Researcher: How does a small helical protein grip a surface where greasy side chains lie among charged ones? The target is a winged helix DNA-binding protein from an Actinomycetes bacterium.

Target sequence: MRKEVSSEDQAAQSIHLLSRHAHVLLILVKDPMVTIREISFVLDVTERTVLRILNQLEEQGFLRIERRGRNNSYRVLLDAESSSRFEKGCTVRDVVGLVKSQEHINEEPVEGI

Starting binder sequence: SRFEEALRLLDLAFFMPSPSERPLRKLGRELAAVAGEEEFERAVDESYEANGGKRKSVKEKIRRYFREAKQ

This is the structural model for those sequences.
């Protein structure tokens, strides 16, 4: 009998502190020329899901999508504010800053946790 | 190119907070398909350092999956 050692089972038990929308914004800030396929790959979601997220983000004023021949480019509006009452005054810039500030913290796995 | 796309994905994998295991496995397999071991090790070390020299577990997982795919 195989023990539960599948890497996929471990990934399925991970939690995410940030929404998929936040993850997409982080990628776009990192690489504005990223393709739909690359986002889909990294986030492990369908391209249709990526497109839906991108359209929602543009509709809500977090980014602009510009065509560049066969591919899109993205301009993230860093000062756009979340409309969530739990994130009042939180901007895209603030979210990016949270990820970058983690570079000051020892991010190697903590033994025993 | 296929190799250049794999390098961008590698950089994104080190950048993202809490990358999922499945994308890392797919990335290791993709790198195995497009690169030899020497190119792979150079690319991984460069991307690891470019993203702060952290996320050792990500590096080790990608190496494991690369080597499994070369087997």

Modeller: It has to cover nonpolar groups without stranding charges away from water. All the structures and outcomes here are model predictions, untested by experiment.

Researcher: The first step mutates the binder with Asn51→Glu and Ser57→Met. Asn51 hydrogen-bonds to target Lys30, while Ser57 has no lasting contact. What happens?

Modeller: The variant is predicted to bind worse. It has no reliable pose, so the cause is unclear. The parent sequence, our best so far, stays.

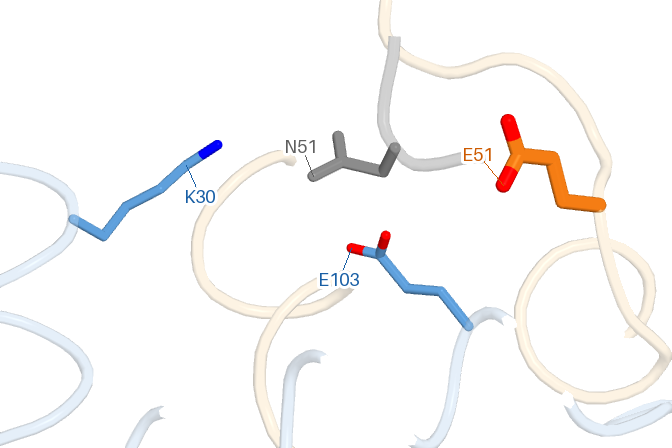
Asn51→Glu, overlaid on the parent's pose near target Lys30 and Glu103, with the old side chain gray, the new one orange and target residues blue. The close-ups each come from a single predicted structure, whose polar contacts are dashed; only those that persist from model to model count as bonds in the text.

Researcher: What about Glu5→Leu? Glu5 forms a salt bridge with target Arg37 but sits near the like charge of Glu38.

Modeller: Predicted binding is about unchanged, so the parent stays. Leu5 packs on target Glu38, and binder Asn51 loses its hydrogen bond. Removing an attraction and a repulsion together may roughly cancel out.

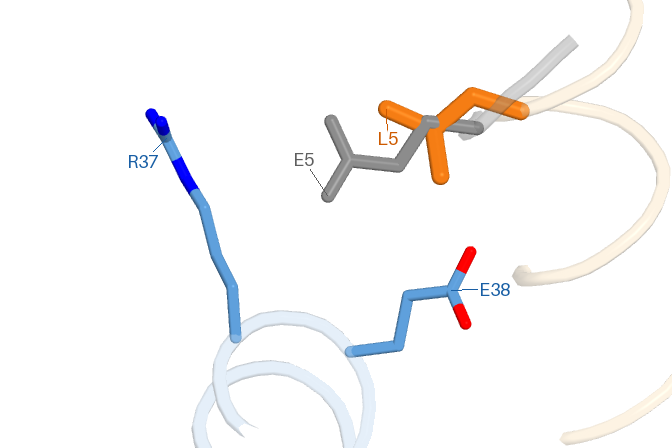
Glu5→Leu beside target Arg37 and Glu38.

Researcher: And Arg8→Asn with Met16→Ser? Arg8 pairs with target Glu38, and Met16, in the loop after the first helix, lies against target His23 and Ile27.

Modeller: That is a large predicted loss, and both are dropped. No dependable pose emerges. Giving up a salt bridge and nonpolar cover could each contribute.

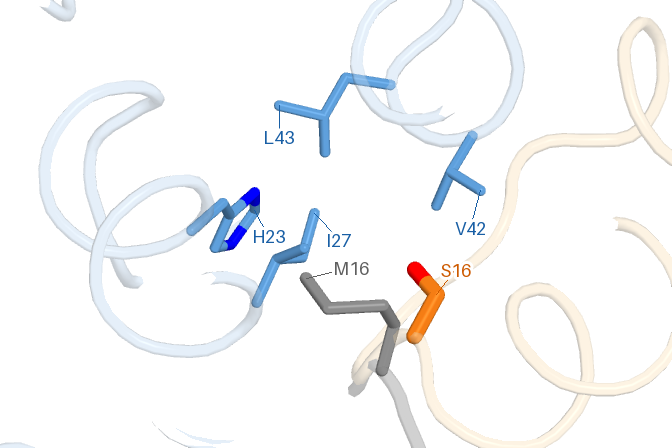
Met16→Ser near target His23, Ile27, Val42 and Leu43.

Researcher: Next come Met16→Leu, Ser20→Pro and Lys26→Arg. Met16 covers that same patch, Ser20 has no steady partner, and Lys26 rests on target Phe41.

Modeller: The modelled interface improves, making this the parent sequence. Leu16 packs on target Ile27 and Val42, Pro20 on Leu43 and Asp44, and Arg26 still on Phe41. Binder Asp11 also packs against target Lys30. Proline may stiffen the loop while leucine suits the greasy patch, but the credit cannot be divided.

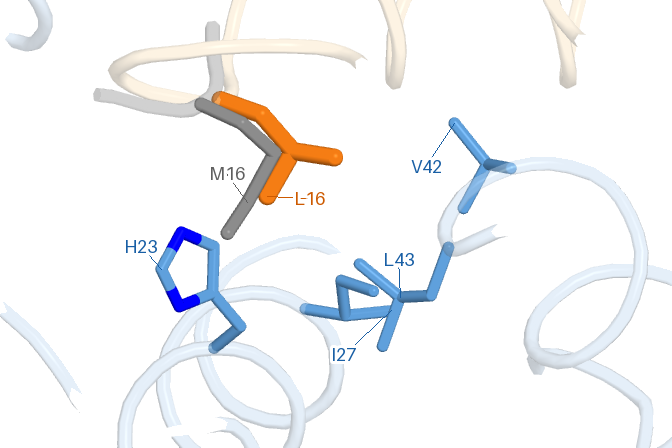
Met16→Leu among target His23, Ile27, Val42 and Leu43.

Researcher: How about Asn51→Phe and Lys54→Arg? Asn51 bonds to target Lys30, and Lys54 only grazes target Lys100.

Modeller: The pair is expected to hurt badly and is discarded. Arg54 hydrogen-bonds to the backbone of target Gln102 and Glu103, but Phe51 makes little contact, the binder shifts, and its Asp11 loses the salt bridge to target Lys30. The new bonds apparently cannot offset that disruption.

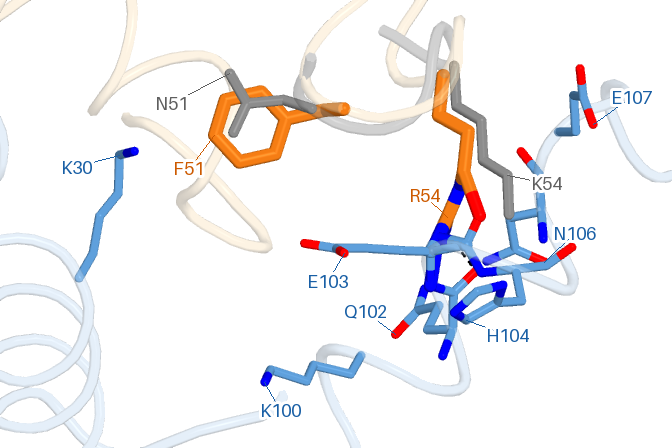
Asn51→Phe and Lys54→Arg near target Lys30, Lys100, Gln102 and Glu103.

Researcher: Consider Leu16→Asn, Leu27→Phe and Asn51→Leu. The old residues touch the target at Ile27 and Val42, at Phe41, and at Lys30, respectively.

Modeller: This is predicted to bind far worse, so the parent stands. Its placement is uncertain. A polar amide on the greasy patch is one suspect among the three mutations.

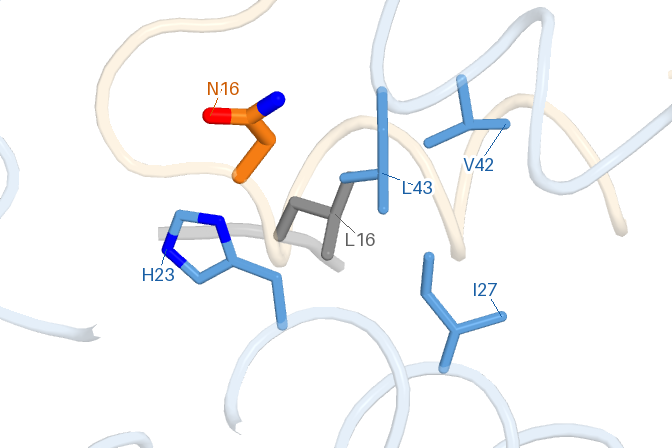
Leu16→Asn near target His23, Ile27, Val42 and Leu43.

Researcher: What does Leu9→Ile do? Leu9, in the first helix, packs on target Glu38 and Phe41.

Modeller: It gives a predicted gain and joins the parent sequence. Ile9 keeps those partners and adds target Val42. Binder Glu5 and Arg8 now pack on target Glu38, and binder Lys54 bonds to the backbone of target Glu103, though Pro20 and Pro23 lose some packing. Branching nearer the backbone probably fits this spot better at the same size.

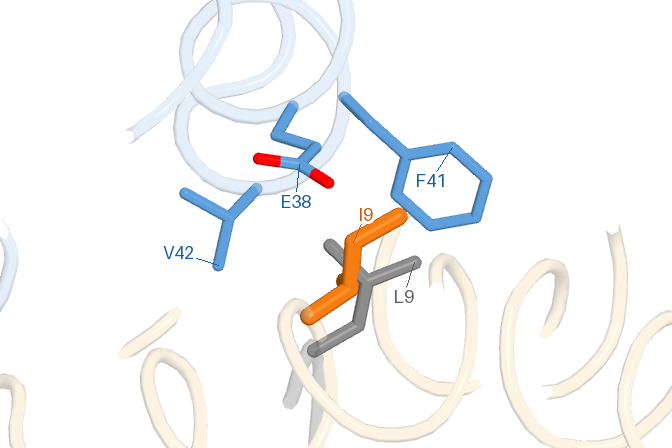
Leu9→Ile against target Glu38, Phe41 and Val42.

Researcher: And Asn51→Thr alone, replacing the hydrogen-bond partner of target Lys30?

Modeller: The prediction hardly moves, and Asn51 stays. Thr51 merely brushes target Glu103, and binder Lys54 loses its backbone bond. Neither that bond nor the one to target Lys30 seems essential.

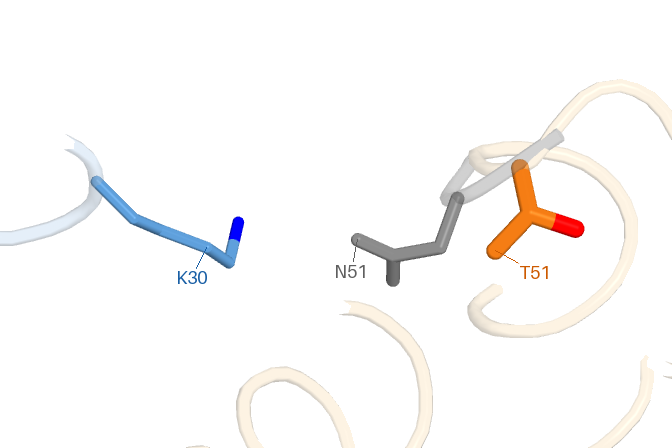
Asn51→Thr near target Lys30.

Researcher: Now Leu27→Tyr and Gly53→Lys. Leu27, in the second helix, contacts target Phe41, while Gly53 skims target Glu107.

Modeller: They are predicted to destabilize the complex greatly, and neither is kept. The binder finds no convincing position. A ring may crowd position 27, or the loop may need glycine's flexibility.

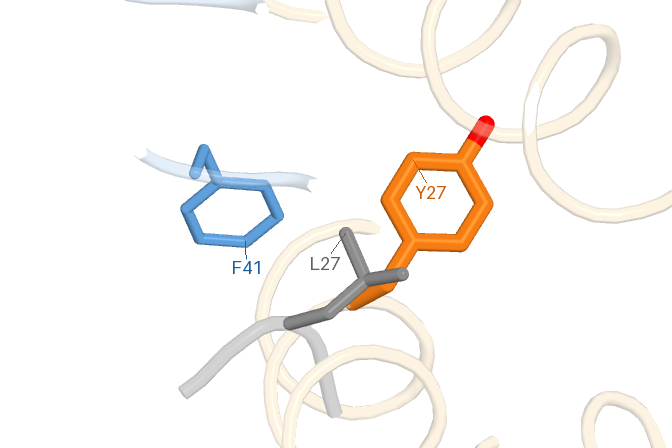
Leu27→Tyr beside target Phe41.

Researcher: What of Leu12→Ile, Leu16→Ala and Lys54→Ser? Leu12 packs on target Ile27, Lys30 and Val42, Leu16 shares Ile27 and Val42, and Lys54 bonds to target Glu103.

Modeller: The modelled interface deteriorates sharply, so the parent remains. There is no trustworthy pose to inspect, but reshaping one leucine and shortening its neighbor could leave the nonpolar patch poorly covered.

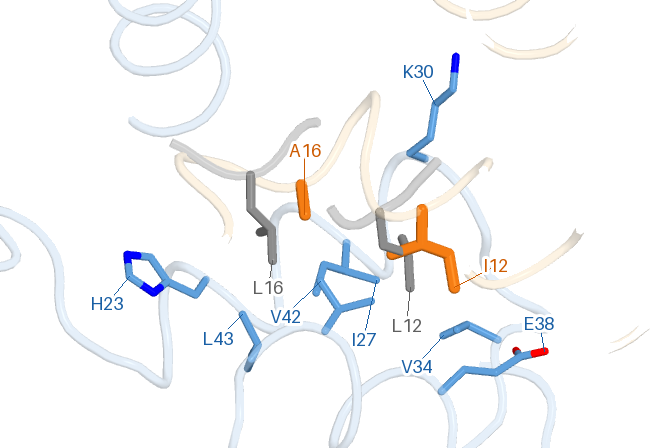
Leu12→Ile and Leu16→Ala near target Ile27, Lys30 and Val42.

Researcher: The next step is Ala6→Leu with Phe14→Leu. Neither old residue, both in the first helix, touches the target consistently.

Modeller: This variant is predicted to bind better and becomes the parent sequence. Leu6 reaches target Phe41, while Leu14 stays out of contact. Binder Pro20 regains target Leu43 and Asp44, and Pro23 regains Phe41. Covering more of that ring is a plausible reason, although an indirect effect of Leu14 remains possible.

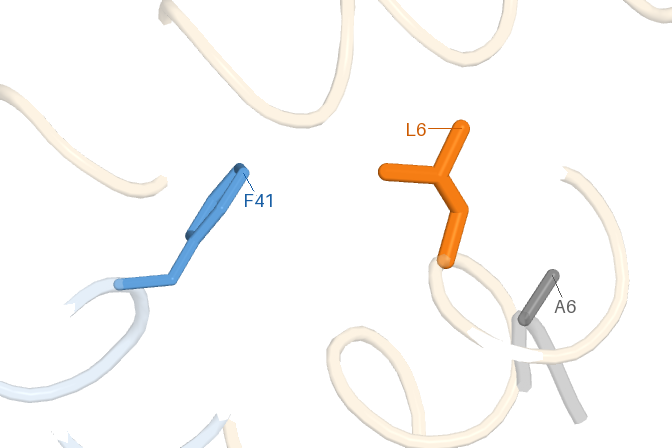
Ala6→Leu beside target Phe41.

Researcher: Then Leu6→Glu, Asn51→Arg and Gly52→Met? Leu6 sits on target Phe41, Asn51 bonds to target Lys30, and Gly52 has no regular contact.

Modeller: A heavy predicted loss rules them out. With the pose unresolved, I can only infer that a carboxylate suits the ring poorly, or that arginine repels the target's lysine.

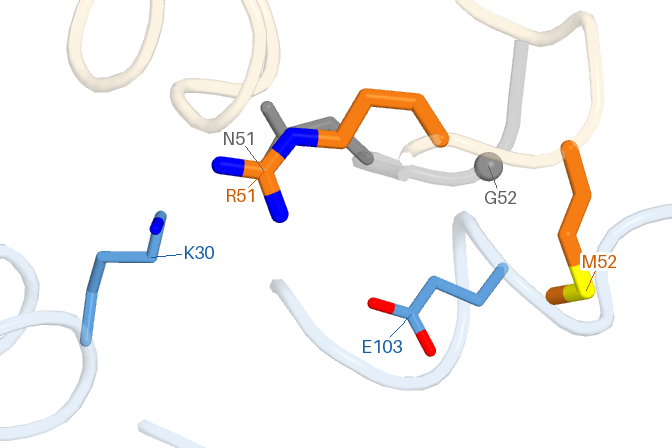
Asn51→Arg and Gly52→Met near target Lys30 and Glu103.

Researcher: How does Arg22→Asn fare? Arg22, in the second helix, packs against target Asp44 and forms a salt bridge with it.

Modeller: It is expected neither to help nor to hurt, and Arg22 stays. Asn22 scarcely reaches target Asp44. Perhaps water competes for these charges, leaving the bridge worth little.

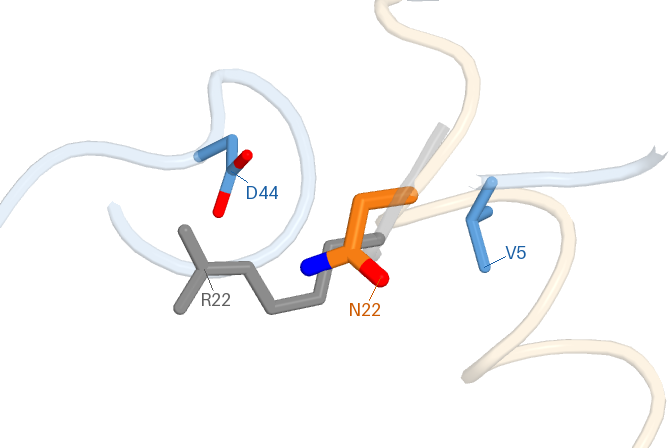
Arg22→Asn near target Val5 and Asp44.

Researcher: And Leu12→Pro with Glu21→Gln? Leu12 lies on target Ile27, Lys30 and Val42, whereas Glu21 has no steady partner.

Modeller: Predicted binding is much worse, so both are left behind. No pose is credible. Proline lacks the backbone hydrogen a helix needs and offers less surface than leucine, making it the likelier cause.

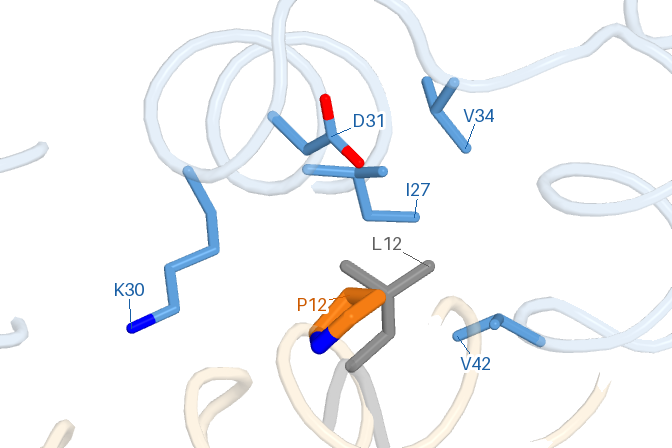
Leu12→Pro near target Ile27, Lys30 and Val42.

Researcher: What about Arg22→Lys, which keeps the positive charge of the residue paired with target Asp44?

Modeller: The modelled interface is about as good, leaving the parent unchanged. Lys22 makes only slight contact with target Asp44, again suggesting that this bridge is dispensable.

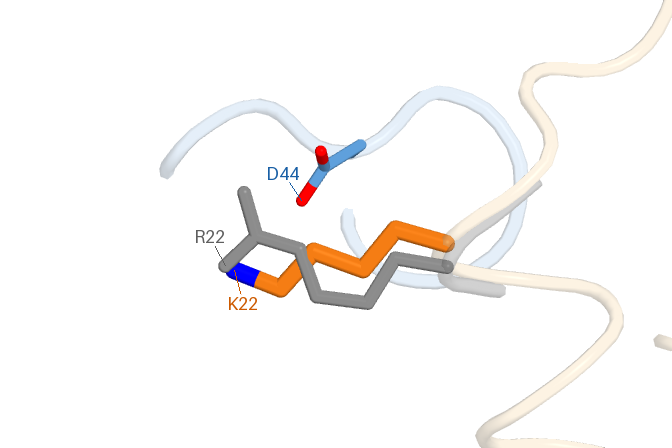
Arg22→Lys beside target Asp44.

Researcher: Take Ala13→Tyr and Arg26→Phe. Ala13 lightly touches target Val42, and Arg26 packs on target Phe41.

Modeller: Together they are expected to hurt, and are not adopted. Tyr13 packs on target Val42 and bonds to its backbone, and Phe26 keeps the Phe41 contact. However, binder Glu5 loses touch with target Arg37 and Glu38. The added bulk may unseat that end of the first helix.

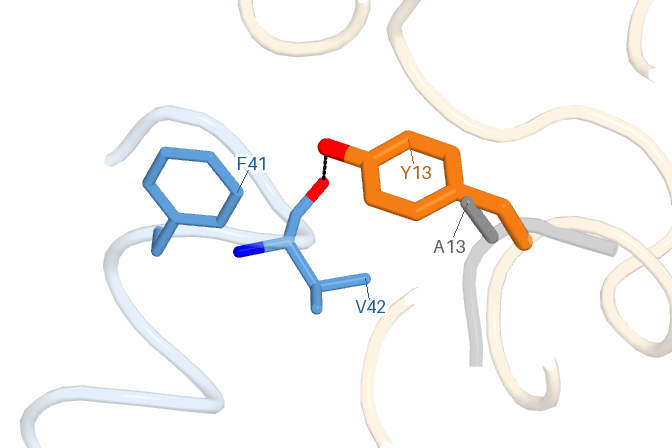
Ala13→Tyr near target Phe41 and Val42.

Researcher: Next are Phe15→Leu, Glu21→Tyr and Arg26→Lys. Phe15 covers target Leu26 and Lys30, Glu21 has no stable contact, and Arg26 rests on target Phe41.

Modeller: The predicted loss is large, so the parent holds. Lys26 still meets target Phe41 and Tyr21 finds no partner. Leu15 keeps target Lys30 but misses Leu26, while binder Asp11 and Asn51 lose their bonds to that lysine. The phenyl ring's reach may help organize this region.

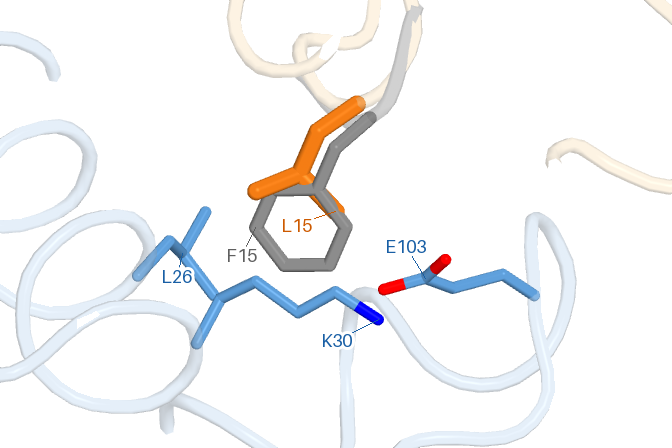
Phe15→Leu near target Leu26, Lys30 and Glu103.

Researcher: What happens with Asp11→Pro, Pro17→Met and Arg22→His? Asp11 forms a salt bridge with target Lys30, Pro17 packs on target Leu26, and Arg22 pairs with target Asp44.

Modeller: They are predicted to destabilize the complex severely, and none carries forward. Met17 reaches target Leu18, Leu98 and Val99, and His22 packs on Asp44. But Pro11 hardly meets target Lys30, and binder Asn51 loses its bond there. Losing the charge pair and putting proline in a helix probably outweigh the extra packing.

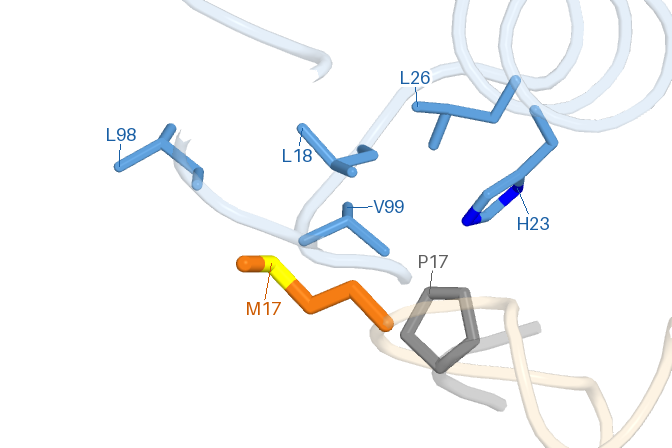
Pro17→Met among target Leu18, Leu26, Leu98 and Val99.

Researcher: And Leu6→Ile with Asn51→Ser, where the old residues contact target Phe41 and Lys30, respectively?

Modeller: The modelled interface deteriorates, and the parent is retained. Neither new residue holds a contact, and binder Asp11 loses its salt bridge to target Lys30. Isoleucine may lack leucine's reach here, though serine could share the blame.

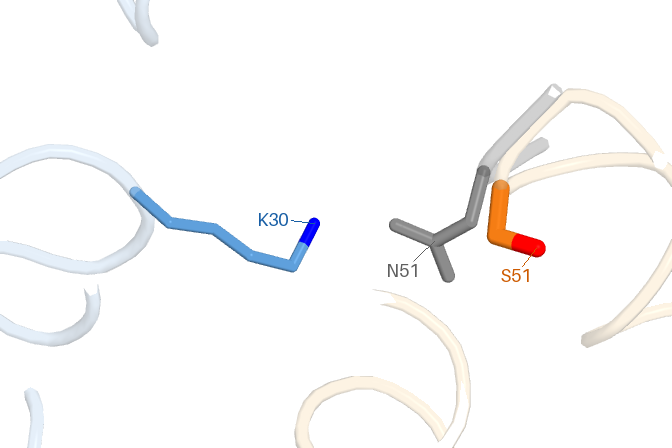
Asn51→Ser near target Lys30.

Researcher: Which design comes out best overall?

Modeller: The one carrying Ala6→Leu, Leu9→Ile, Phe14→Leu, Met16→Leu, Ser20→Pro and Lys26→Arg. It is predicted to bind far better than the start, with a confidently modelled interface.

Final binder sequence: SRFEELLRILDLALFLPSPPERPLRRLGRELAAVAGEEEFERAVDESYEANGGKRKSVKEKIRRYFREAKQ

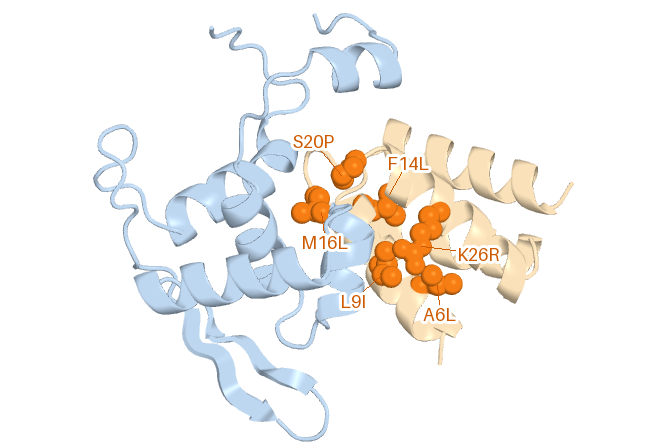
The final complex, with the target pale blue, the binder pale orange and side chains that differ from the start as orange spheres.

Researcher: So what does this target want from a binder?

Modeller: The predictions favor closely fitted nonpolar side chains. Binder Leu6, Ile9, Pro23 and Leu27 surround target Phe41, joined by Arg26. Binder Leu12 and Leu16 cover target Ile27 and Val42, while Phe15 and Pro17 meet target Leu26. Shape matters, with isoleucine preferred to leucine at position 9.

Among polar contacts, the models favor keeping binder Asp11 paired with target Lys30, and the best design retains Arg8 against target Glu38. Binder positions 5, 22 and 51 each tolerate some substitution.

The predictions argue against small or polar residues at binder position 16, proline within the first helix, aromatic rings at 27, and bulky or charged residues at 51. Those warnings come from combined mutations, so each remains tentative.